Designing a minibinder against the Dicer dsRNA-binding fold domain of Pyricularia oryzae Dicer-like protein 1

The chemical problem at this site was how to cover a patch of leucine, cysteine and tyrosine side chains while accommodating the charged residues and exposed backbone around it. Burying nonpolar surface is generally favorable, but a polar group that loses its water needs a new partner. The target was the Dicer dsRNA-binding fold domain of Dicer-like protein 1 from Pyricularia oryzae, and the binder was a helical miniprotein of 69 residues. Every structure and binding outcome here was computed rather than measured.

Target sequence: SLVVLAEFVATLPARPDEILSVDYTVVPVFGGFQGEVYLPASSPLRSAMGGVYRSKQLAKCAAAYAMCIQLYNSNYLDDHLKSTLAKVLPA

Starting binder: SILAEIRTLRAIIRQGRALVAETEANFPKGPSSPGVQQMIADTQETIAEARAELRAKLREAGLPPEDDN

The two are predicted to dock like this:
Amino acid sequence: SLVVLAEFVATLPARPDEILSVDYTVVPVFGGFQGEVYLPASSPLRSAMGGVYRSKQLAKCAAAYAMCIQLYNSNYLDDHLKSTLAKVLPA
Amino acid sequence: SILAEIRTLRAIIRQGRALVAETEANFPKGPSSPGVQQMIADTQETIAEARAELRAKLREAGLPPEDDN
Repeated sequence: SLVVLAEFVATLPARPDEILSVDYTVVPVFGGFQGEVYLPASSPLRSAMGGVYRSKQLAKCAAAYAMCIQLYNSNYLDDHLKSTLAKVLPA
Repeated sequence: SILAEIRTLRAIIRQGRALVAETEANFPKGPSSPGVQQMIADTQETIAEARAELRAKLREAGLPPEDDN
């Protein structure tokens, strides 16, 4: 899920000198760790929160998955899990 | 303790497998598709690392190897 999000962010509009990235936070909570993910301001969807996991890495993966589900359900990822934003331009 | 570490590793593996199953169920091309495989790759790596560590902890504790269920 981390790679799918990184590739999605690479398709977002950016200024020529701007580097867009996926920002993750993972915090300890009761029962484990909880991840959040934040996308750049140009993204149509901005953030998602995953569930509570016993590993920091799983918490991060789950936050990325939650973001990908939102993007897919809103048609920003296609059935091959590729960004649909680039398809607006060609033809 | 080593027994607490074993319990934690088992929980991590269980949670990782559940996340993979949820991912495979929610995307239409199914588990063999390249997109689904890319989606789960990081989680599968985390599971594999936890399984390797669990095998090492079981051996250190003098306990039998864990089944793959």

Below, target residues are always labelled as such, and all others belong to the binder. At the start, binder helix 1 ran from target Arg54 to target Tyr65, the following loop reached target Tyr72 and Leu81, and helix 2 returned past the start of the target chain. Each mutant was built on the current lead, initially the starting binder.

1. Thr23→Ile, Pro28→Ala and Asp42→Asn came together. Thr23 in helix 1 had rested on target Tyr65, loop residue Pro28 had touched target Tyr72 and Asp79, and Asp42 in helix 2 had hydrogen-bonded to the backbone of target Leu2. Relative to the current lead, predicted binding deteriorated sharply. No reliable binding arrangement emerged to explain the loss, and the set was dropped.

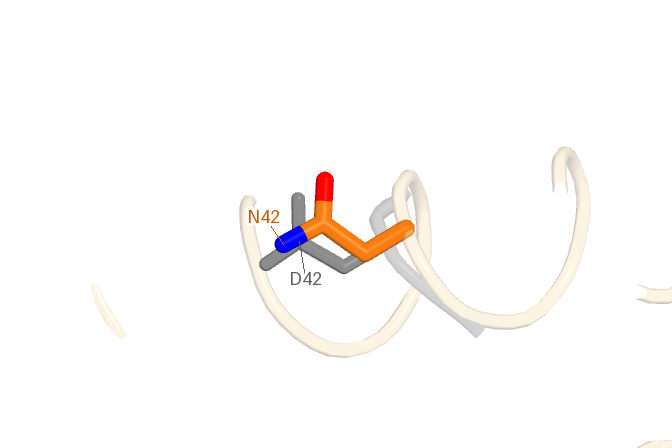
Asp42→Asn with the old binder overlaid on the new pose, old side chain gray and new orange; target residues, blue in close-ups, are too distant to appear here. The close-ups each come from a single predicted structure, whose polar contacts are dashed; a bond that most other predictions lack is treated as absent in the text.

2. Phe27→Ile altered a loop residue lying against target Tyr65, Ile69, Tyr72 and Leu81. In helix 2, Gln38→Val replaced a partner of target Val3, Val4 and Glu7, and Asp42→Trp one of target Leu2 and Cys61. When it came to modelled binding, things stayed about where they were, as did the lead. Ile27 kept only target Ile69 and Leu81, and Val38 lost steady contact, but Trp42 extended to target Tyr24 and Lys60. The large indole may have offset the losses.

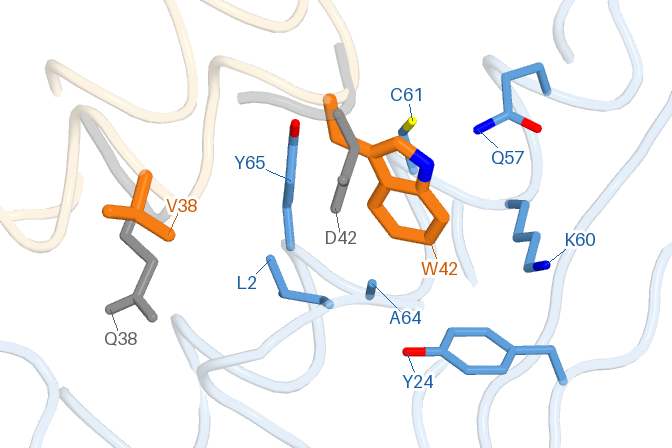
Asp42→Trp and Gln38→Val, with target residues including Leu2, Tyr24, Lys60 and Cys61.

3. Gly16→Val, Met39→His and Asp42→Tyr changed both helices. Gly16 had grazed target Leu58, Met39 had nestled among target Ser1, Val4, Cys68 and Leu81, and Asp42 had met target Leu2. The computed call was far worse, with no trustworthy pose, so the lead stood. Crowding or the loss of a flexible nonpolar methionine could have been responsible.

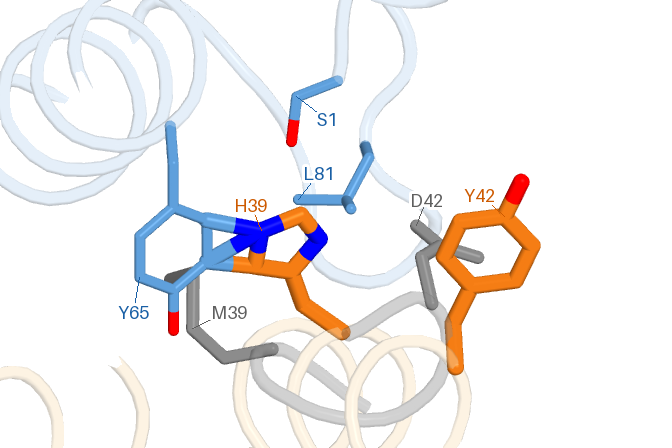
Met39→His and Asp42→Tyr in overlay, with target Ser1, Tyr65 and Leu81.

4. Pro28→Ser and Met39→Val replaced residues touching target Tyr72 and Cys68, respectively, while Asn69→Gln changed the binder's last residue, which had no steady partner. This variant showed a large loss in predicted affinity and was discarded. It could not be placed with confidence. Valine may have lacked methionine's reach, although its effect was not isolated.

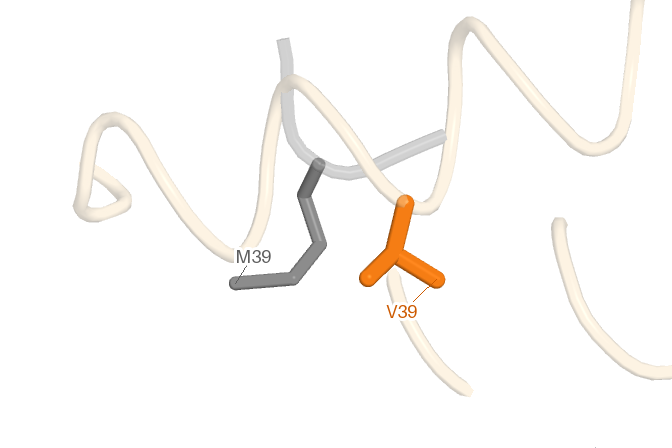
Met39→Val in overlay, with no target residue near enough to draw.

5. Ile40→Val and Thr46→Val both lay in helix 2, where Ile40 had brushed target Ser1 and Thr46 had sat against target Gln57 and Leu58. Predicted binding persisted essentially unchanged, and the lead was retained. Both valines kept the same neighbors. Valine is shaped much like threonine, so the hydroxyl at position 46 appeared dispensable.

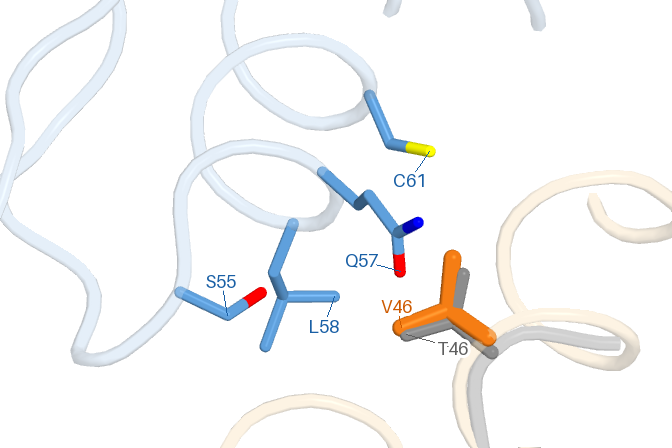
Thr46→Val beside target Ser55, Gln57, Leu58 and Cys61.

6. Thr23→Ile, Gln38→Ser and Thr46→Val were combined. Thr23 had touched target Tyr65, Gln38 had hydrogen-bonded to target Glu7, and Thr46 had leaned on target Gln57 and Leu58. Here modelled binding got better, and this mutant became the current lead. Ile23 and Val46 kept their predecessors' partners, while Ser38 had no steady one. Ser33 gained a hydrogen bond to the backbone of target His80 and Val36 met target Leu81, as Met39 let go of target Ser1 and Val4. More nonpolar packing and some resettling of helix 2 may have helped, but no single mutation could take the credit.

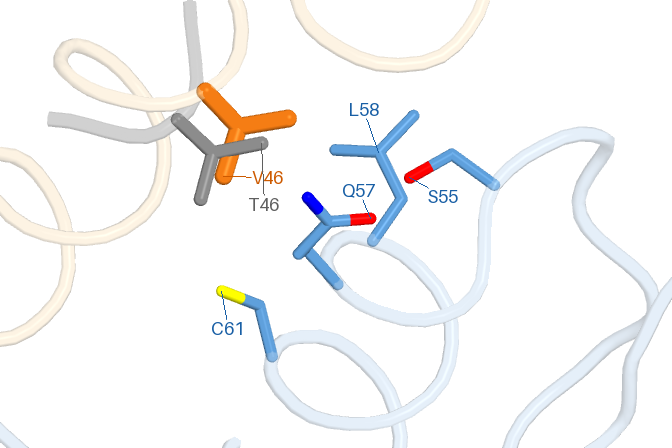
Thr46→Val with target Ser55, Gln57, Leu58 and Cys61 around it.

7. Asn26→Leu replaced a helix 1 residue hydrogen-bonded to target Tyr65, and Val46→Ala shortened the side chain against target Gln57 and Leu58. The predicted call was worse, and neither was kept. Leu26 still touched target Tyr65 but could not make that bond, Ala46 no longer reached target Leu58, and Phe27 lost target Tyr65 and Cys68. Either the missing bond or the thinner packing could explain the decline.

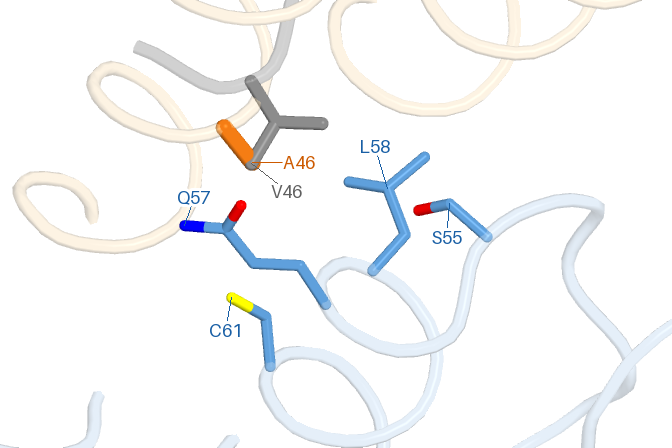
Val46→Ala near target Ser55, Gln57, Leu58 and Cys61.

8. Gln15→Leu and Leu19→Val changed the middle of helix 1. Gln15 had hydrogen-bonded to the backbone of target Val52 and Arg54, and Leu19 had covered target Cys61, Ala62 and Tyr65. The variant suffered a large loss in computed affinity, leaving the lead in place. No dependable pose was found. Leucine's side chain cannot hydrogen-bond and valine has less reach than leucine, so two anchors may have gone at once.

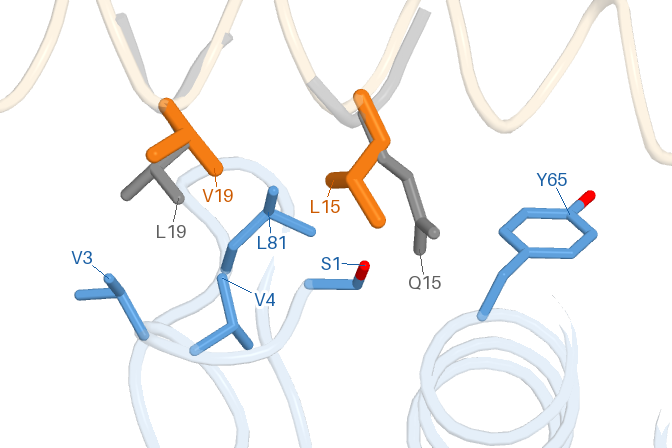
Gln15→Leu and Leu19→Val in overlay, with target Ser1, Val3, Val4, Tyr65 and Leu81.

9. Phe27→Glu replaced the ring lying among target Tyr65, Cys68, Ile69, Tyr72 and Leu81. Asp42→Leu changed a residue that by now only skimmed target Ser1, Leu2 and Cys61. Against the current lead, expected binding deteriorated severely, and the pair was dropped. The complex had no convincing geometry, plausibly because a carboxylate is costly to bury on such a nonpolar patch, though Leu42 may have contributed.

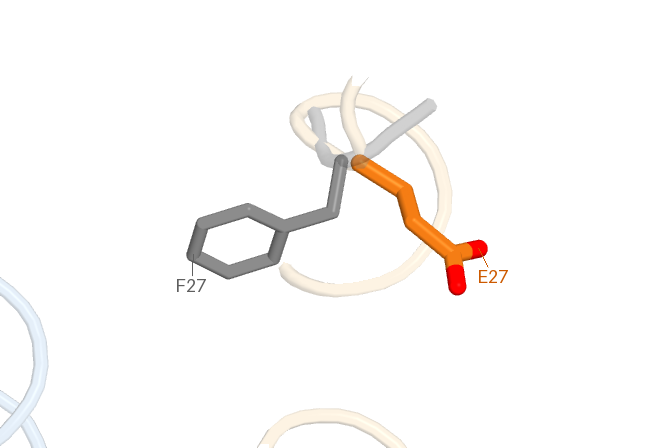
Phe27→Glu in overlay, with no target residue within drawing distance.

10. Ala4→Glu in helix 1 came with Ser32→Asp and Glu66→Asp in loops. None of the old residues had touched the target steadily. For this trio, predicted binding got better, and it became the current lead. Asp32 grazed target His80 and the other two still had no steady partner, so contacts did not explain the gain. The added negative charge was one possible cause.

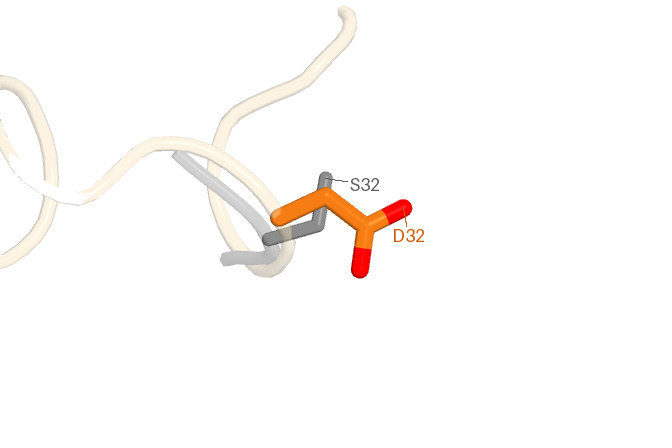
Ser32→Asp, with no target residue close enough to be shown.

11. Pro28→Ala removed a ring resting on target Tyr72, and Asp42→Asn neutralized a side chain lightly touching target Ser1, Leu2 and Cys61. The computed call was slightly better, and both were carried forward. Ala28 had no steady contact and Asn42 kept the same light ones, leaving the reason unclear. The lead now held all three mutations of mutant 1, which suggested that their effect depended on the surrounding sequence.

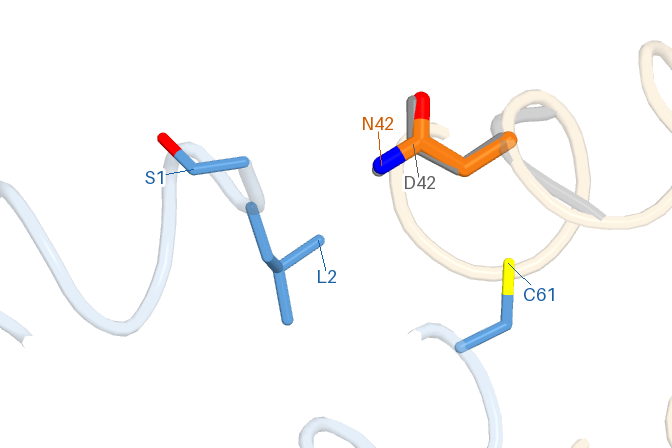
Asp42→Asn beside target Ser1, Leu2 and Cys61.

12. Pro31→Val in the loop joined Thr43→Val and Gln44→Glu in helix 2. Thr43 had brushed target Leu58 and Cys61, while the others had no lasting partners. This variant showed no real change in predicted affinity and was not adopted. Val43 settled against target Cys61, apparently to little effect, and Val31 and Glu44 stayed out of steady contact.

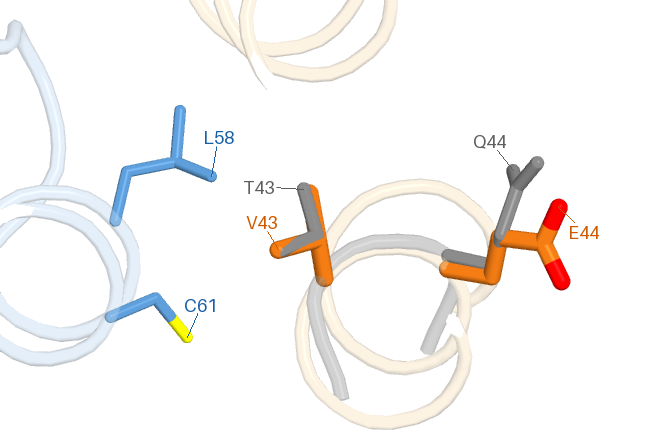
Thr43→Val and Gln44→Glu with target Leu58 and Cys61.

13. Glu24→Arg reversed a helix 1 charge that had no steady partner, and Thr43→Val again changed the residue skimming target Leu58 and Cys61. Modelled binding held about level, so the lead remained. Val43 again met target Cys61, and Arg24 found no lasting contact. Two similar outcomes suggested that this extra packing was worth little.

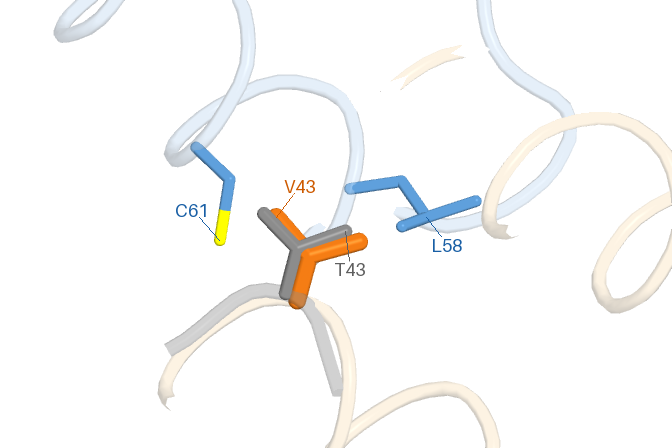
Thr43→Val next to target Leu58 and Cys61.

14. Ile12→Gln changed a helix 1 residue lying on target Arg54, Ser55 and Leu58, and Met39→Ile changed one now against target Leu2, Tyr65 and Cys68. With this pair, predicted binding got worse, and the lead was kept. Gln12 hydrogen-bonded to the backbone of target Arg54 but lost target Leu58, while Ile39 traded target Tyr65 for target Val4 and Leu81. Hydrogen bonds from Thr8 to target Arg54 and from Glu22 to target Tyr65 also disappeared. The new contacts apparently did not repay those lost.

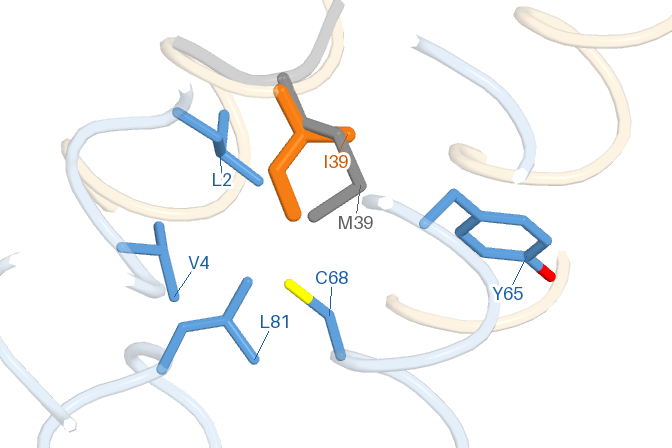
Met39→Ile among target Leu2, Val4, Tyr65, Cys68 and Leu81.

15. Ile23→Leu, Lys29→Asn and Asn42→Val were made together. Ile23 had lain on target Tyr65, loop residue Lys29 had touched target Asp79, and Asn42 had skimmed target Ser1, Leu2 and Cys61. The predicted call was far worse, and the set was rejected. Without a credible pose, the contacts offered no explanation.

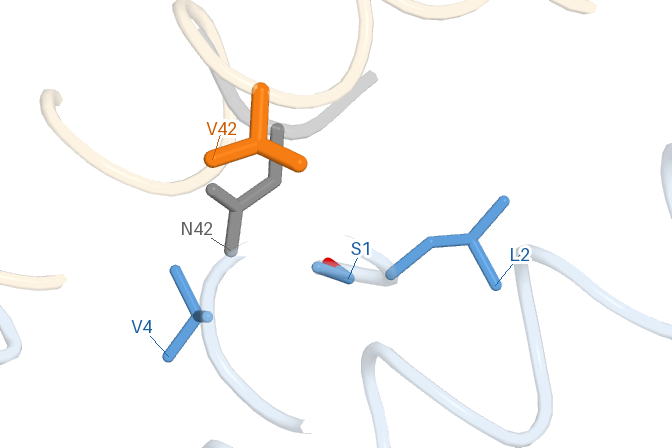
Asn42→Val in overlay, with target Ser1, Leu2 and Val4.

The best design overall was mutant 11, which had a confidently modelled interface and was predicted to bind far better than the start. It carried Ala4→Glu, Thr23→Ile, Pro28→Ala, Ser32→Asp, Gln38→Ser, Asp42→Asn, Thr46→Val and Glu66→Asp.

Final binder: SILEEIRTLRAIIRQGRALVAEIEANFAKGPDSPGVQSMIANTQEVIAEARAELRAKLREAGLPPDDDN

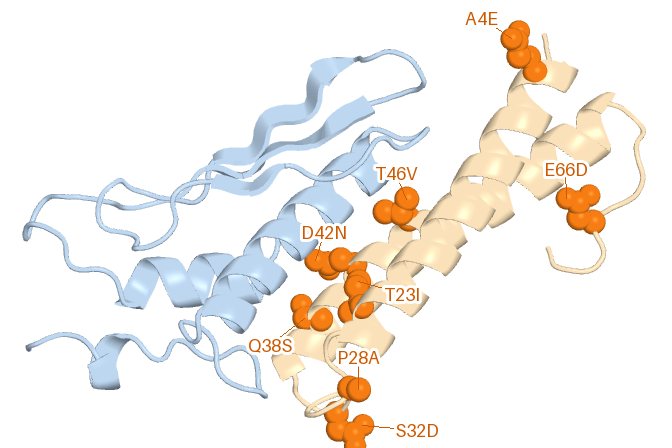
The whole final complex, with the target pale blue, the binder pale orange and side chains that differ from the start as orange spheres.

The predictions favored a nonpolar binder face: Ile12 and Val46 on target Leu58, Leu19 over target Cys61 and Ala62, Ile23 on target Tyr65, and an aromatic Phe27 and long, flexible Met39 around target Tyr65 and Cys68. They also favored keeping the polar side chains along its edges, with Thr8 hydrogen-bonding to target Arg54, Gln15 to the backbone of target Val52 and Arg54, and Glu22 and Asn26 to target Tyr65. A set of acidic substitutions outside the main interface helped for uncertain reasons, and position 42 showed no simple preference.

The predictions argued against charge at position 27, shorter side chains at 19 and 46, histidine or β-branched residues at 39, glutamine at 12, and leucine in place of the amides at 15 and 26. Each of these was tried alongside other mutations, so the individual warnings remain inferences.